Scientist: The target is a Terriglobia protein containing a methylated-DNA-[protein]-cysteine S-methyltransferase DNA binding domain, and the binder is a nanobody.

Target sequence: MSWLPVFRLVKRIPRGRVITYGDVARALRLPGGARSAGRAMAACPSGKGIPWYRVVGAGGRLLIREPYASLQRQLLRADGVTFLGARIDLKQHAWKITSARRKR

Starting nanobody: QVQLVESGGGLVQAGGSLRLSCAASGFTLRGGVAHWYRQAPGKEREWVAAISVSLGLTHYADSVKGRFTISRDNAKNTVYLQMNSLKPEDTAVYYCNVIGLFDWDIGFNYWGQGTQVTVSS

Which site are we looking at?

Colleague: A surface of helices and loops, including target Y21, parts of A34 to S46, W52, and parts of L63 to L71. Numbering runs sequentially along each chain, with no antibody scheme. All structures and binding outcomes here are computed predictions, not measurements.

Scientist: What does L57I in the binder's CDR2 do?

Colleague: The starting design has no reliable pose, so L57's contacts are unknown. The mutant ranks higher and becomes the baseline. I57 rests against target W52, Y68 and L71, and its branching may suit that hydrophobic patch better.

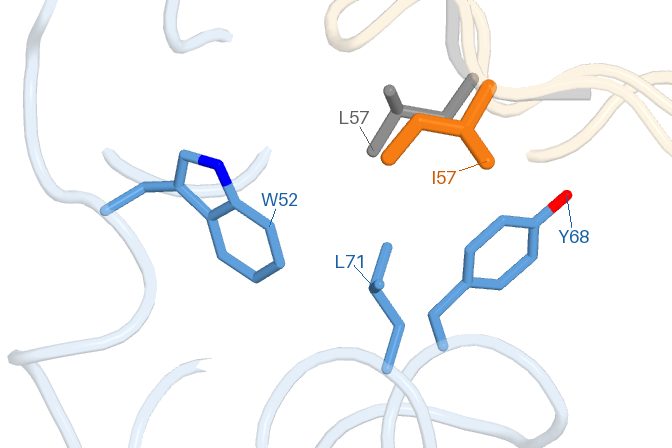
L57I beside target W52, Y68 and L71, with the old side chain gray, the new one orange and target residues blue. Dashes in these pictures mark polar contacts in a single prediction; the discussion ignores those that don't recur across predictions.

Scientist: In CDR3, G100 hydrogen-bonds through its backbone to target R65. What about G100S?

Colleague: It is predicted to be neutral, so the baseline stays. Serine keeps the bond, which needs no particular side chain.

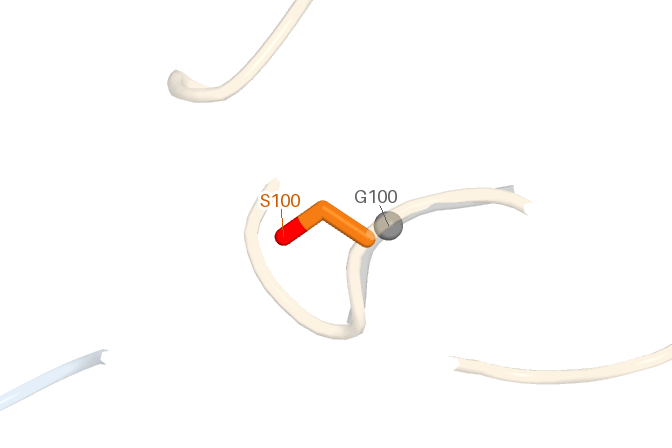
G100S, with no target residue near enough to draw.

Scientist: CDR3's D103 lies against target R65 in a salt bridge. What happens with D103R?

Colleague: Predicted affinity hardly moves, and aspartate stays. R103 touches target L63 and R65 and hydrogen-bonds to the backbone of L62 and I64, while binder W104 loses target R39. The new contacts may offset the losses.

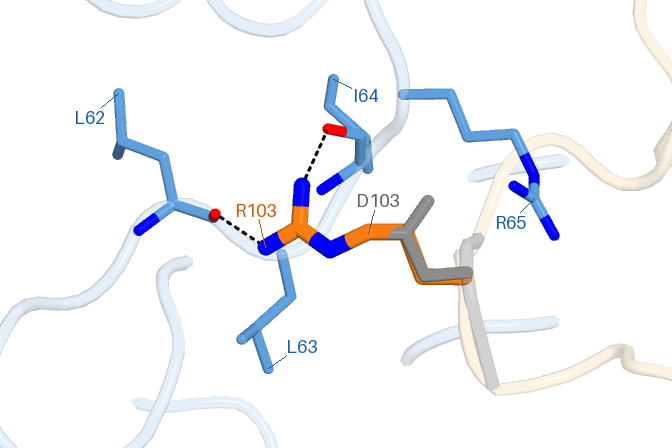
D103R with target L62, L63, I64 and R65.

Scientist: And V33P in CDR1, where valine touches target Y68?

Colleague: That is predicted to be harmful, and the mutant cannot be placed reliably. Proline restricts the backbone and lacks an amide hydrogen, so it may distort this segment.

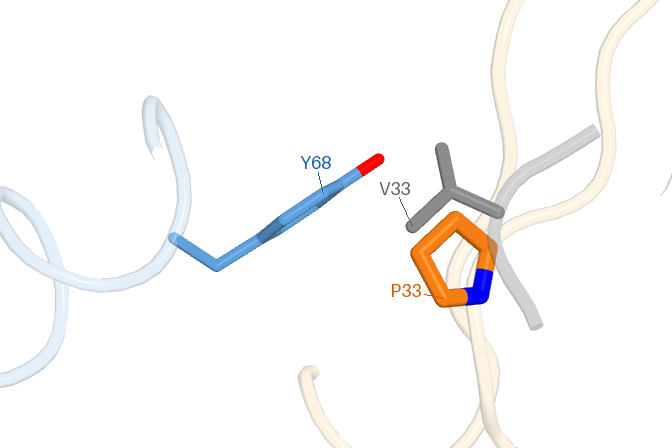
V33P beside target Y68.

Scientist: CDR2's S52 contacts target Y68 and bonds to it through the backbone. How does S52W fare?

Colleague: The modelled interface improves greatly, making this the baseline. Binder W52 keeps those interactions, reaches target A42 and the target's own W52, and hydrogen-bonds to A42's backbone. The large ring probably fills space that serine leaves empty. Elsewhere, binder S54 gains a bond to target C44, binder S54 and R72 lose theirs to target S46, and binder W104 trades target R39 for Y21 and L63.

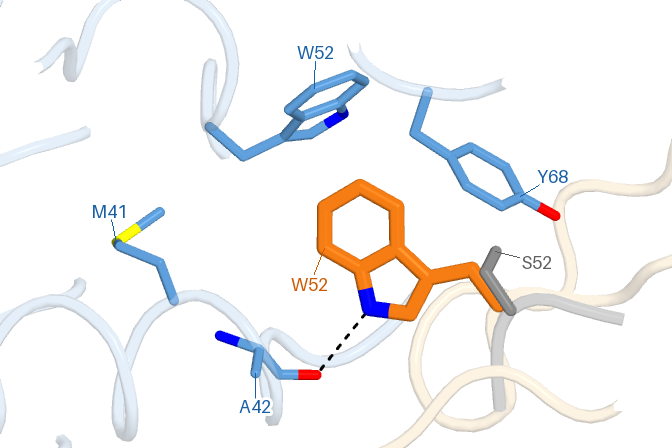
S52W among target M41, A42, W52 and Y68.

Scientist: L101 in CDR3 meets target A42, I64 and Y68, and pairs backbones with R65. What of L101F?

Colleague: Predicted affinity falls. Phenylalanine keeps the same partners, but binder I57 loses target W52 and binder W104 loses target Y21. Despite some gains elsewhere, the extra bulk may nudge neighbours out of place.

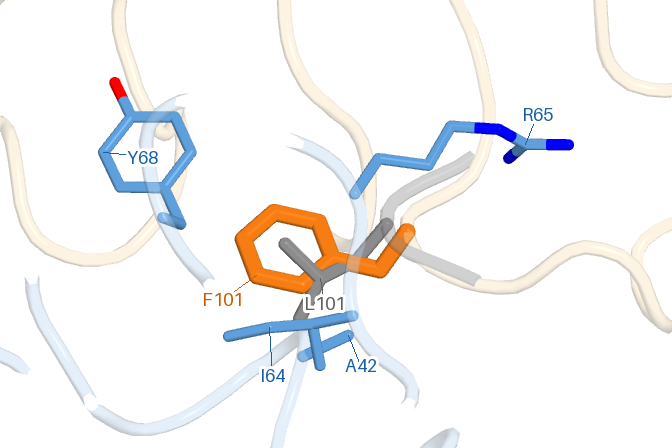
L101F with target A42, I64, R65 and Y68.

Scientist: Binder W52 spans target A42, W52 and Y68. What does W52I do?

Colleague: It ranks far lower, with no dependable pose. Hydrophobicity alone seems insufficient, since isoleucine has neither the ring's reach nor its hydrogen-bond donor.

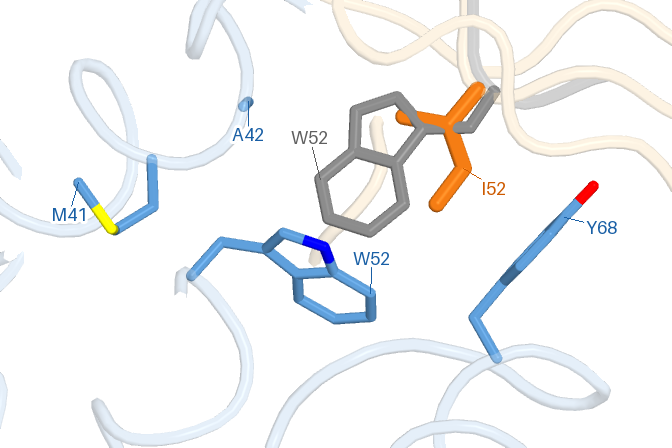
W52I among target M41, A42, W52 and Y68.

Scientist: How about R30L in CDR1, where arginine only grazes target A42 and A43?

Colleague: The replacement is predicted to be harmless, but is not kept. Leucine makes no lasting target contact, suggesting a peripheral position.

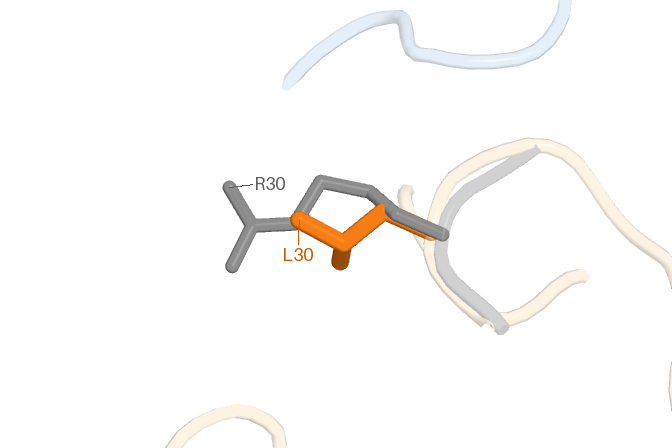
R30L, with no target residue close enough to show.

Scientist: CDR3's F102 sits among target Y21, G38, L63 and I64. What follows from F102E?

Colleague: Predicted affinity falls sharply, and no convincing pose emerges. Burying a charge in this largely nonpolar pocket is probably costly.

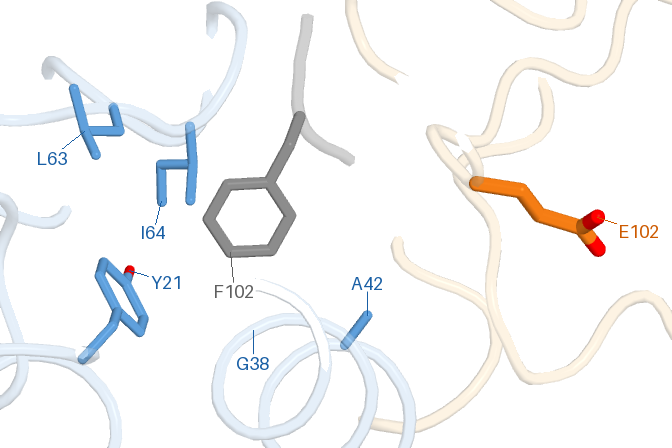
F102E laid onto the earlier design's pose, with target Y21, G38, A42, L63 and I64.

Scientist: And W52D, replacing the binder ring that touches target A42, W52 and Y68?

Colleague: The modelled interface deteriorates badly. Aspartate retains only the Y68 interactions, and binder S54 swaps its bonds to target A43 and C44 for bonding to A42. Like serine and isoleucine, aspartate appears too small for this space.

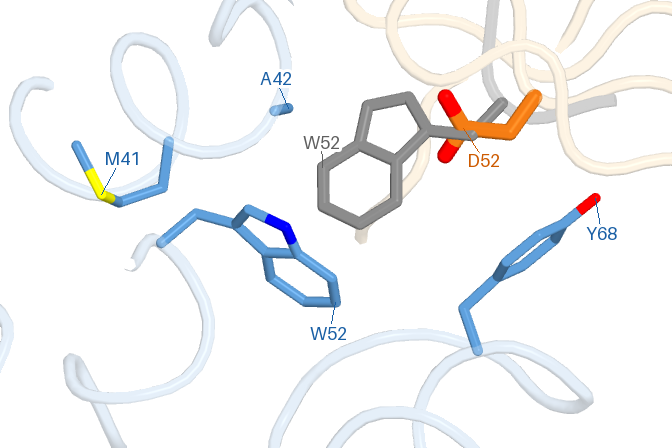
W52D among target M41, A42, W52 and Y68.

Scientist: What does F102Q do at the pocket formed by target Y21, G38, L63 and I64?

Colleague: It is predicted to be strongly deleterious, leaving the binder's placement uncertain. Glutamine is uncharged, so charge alone is unlikely to explain the glutamate result. Both mutants lose a broad nonpolar ring.

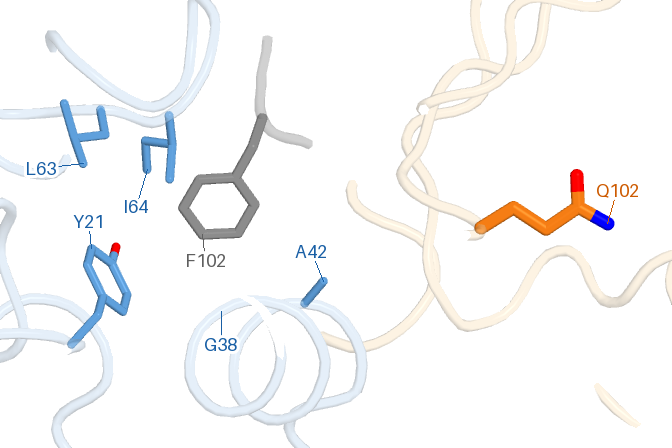
F102Q laid onto the earlier design's pose, with target Y21, G38, A42, L63 and I64.

Scientist: G31 in CDR1 just brushes target A42. What about G31A?

Colleague: It ranks level with the baseline, which keeps glycine. Alanine's contact with A42 is equally faint, so there seems to be room for a methyl but little use for it. Binder W104 loses target Y21 here too, so that loss alone probably does not explain L101F.

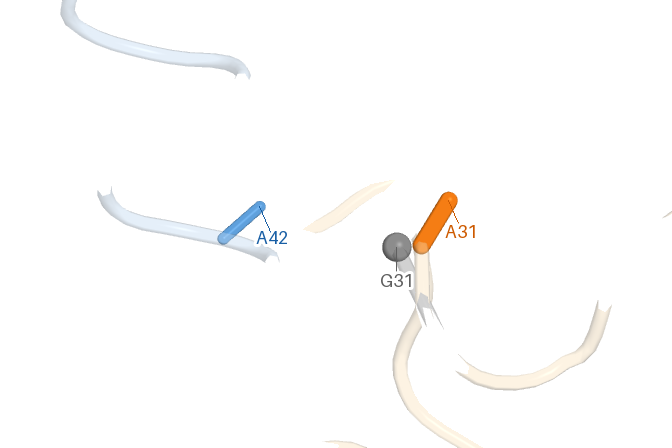
G31A beside target A42.

Scientist: And I99V in CDR3, where isoleucine leans on target R65?

Colleague: Predicted affinity is essentially unchanged, and isoleucine stays. The shorter valine scarcely reaches R65, suggesting that this contact contributes little.

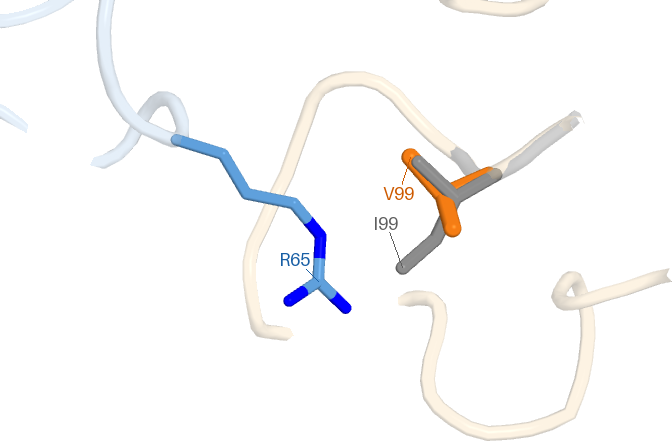
I99V beside target R65.

Scientist: CDR2's L55 nestles against target C44 and W52. How does L55W fare?

Colleague: This mutant ranks much lower. The new ring touches target P45, S46 and W52, but binder S54 loses its bonds to the backbone of target A43 and C44, and binder I57 loses target W52. The bulk probably displaces CDR2.

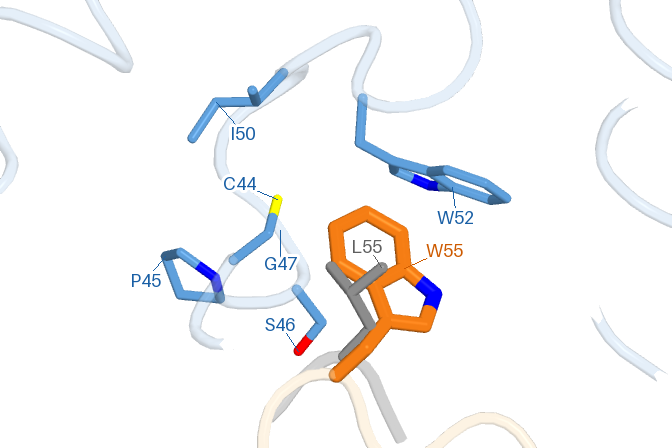
L55W with target C44, P45, S46, G47, I50 and W52.

Scientist: What about F102V, at the ring that meets target Y21, G38, L63 and I64?

Colleague: It is predicted to be very harmful. V102 has a backbone bond to target R65 but none of the pocket contacts. Valine is nonpolar yet apparently too short, so size seems to matter as well.

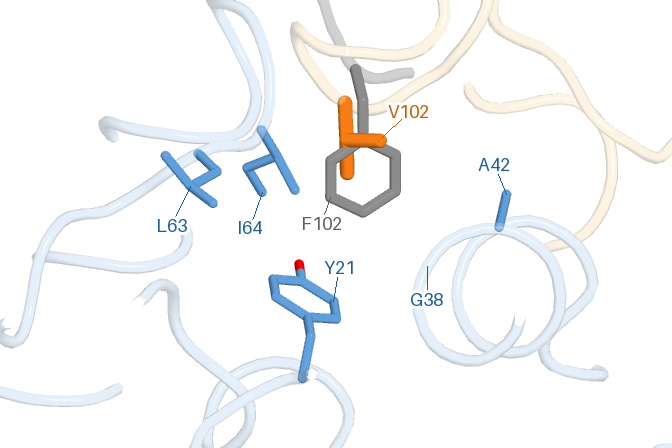
F102V with target Y21, G38, A42, L63 and I64.

Scientist: And D103E, where aspartate forms the salt bridge to target R65?

Colleague: The modelled interface holds steady, and the baseline is unchanged. Glutamate touches R65 without the salt bridge. Together with D103R, this suggests the bridge is dispensable.

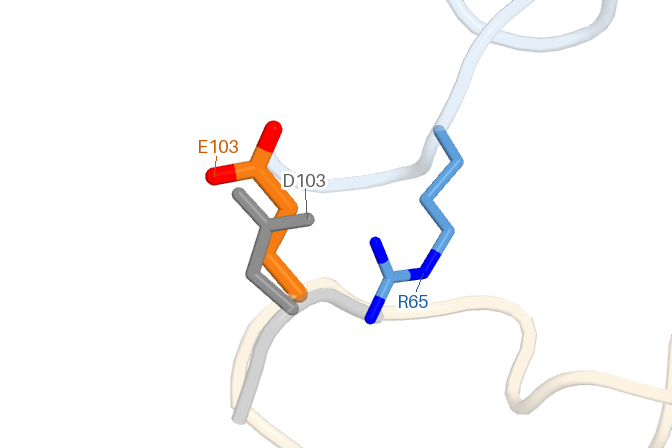
D103E beside target R65.

Scientist: Which design is best overall?

Colleague: The one carrying L57I and S52W. It ranks far higher than the start, and its interface is confidently predicted.

Final nanobody: QVQLVESGGGLVQAGGSLRLSCAASGFTLRGGVAHWYRQAPGKEREWVAAIWVSLGITHYADSVKGRFTISRDNAKNTVYLQMNSLKPEDTAVYYCNVIGLFDWDIGFNYWGQGTQVTVSS

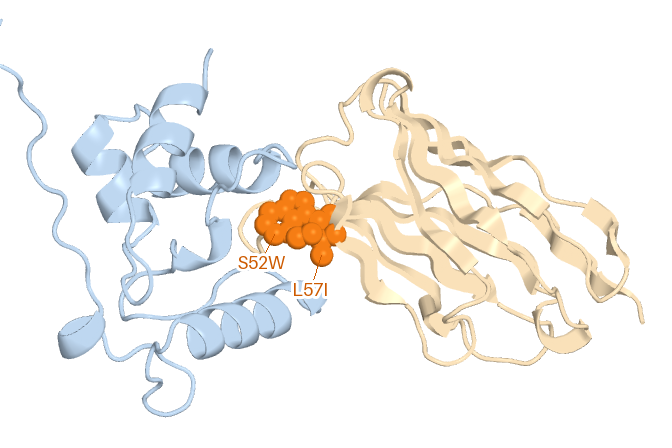
The final complex, with the target pale blue, the binder pale orange and side chains that differ from the start as orange spheres.

Scientist: So what does this target want from a binder?

Colleague: The predictions favor closely fitted hydrophobic side chains on CDR2 and CDR3. In CDR2, that means tryptophan at 52 reaching target A42, W52 and Y68, isoleucine at 57 against target W52, Y68 and L71, and leucine at 55, which leaves binder S54 able to bond to the target backbone.

In CDR3, they favor leucine at 101 and phenylalanine at 102, filling the pocket by target Y21 and L63. Binder W104 lies alongside, against target Y21, A34, R35 and L63, though no replacement tests it. Binder positions 30, 31, 99, 100 and 103 tolerate the replacements tried, with no predicted gain.

The predictions argue against proline at 33, smaller residues at 52, polar or short ones at 102, and bulky aromatics at 55 or 101. A large ring appears to help only where the target has room for it.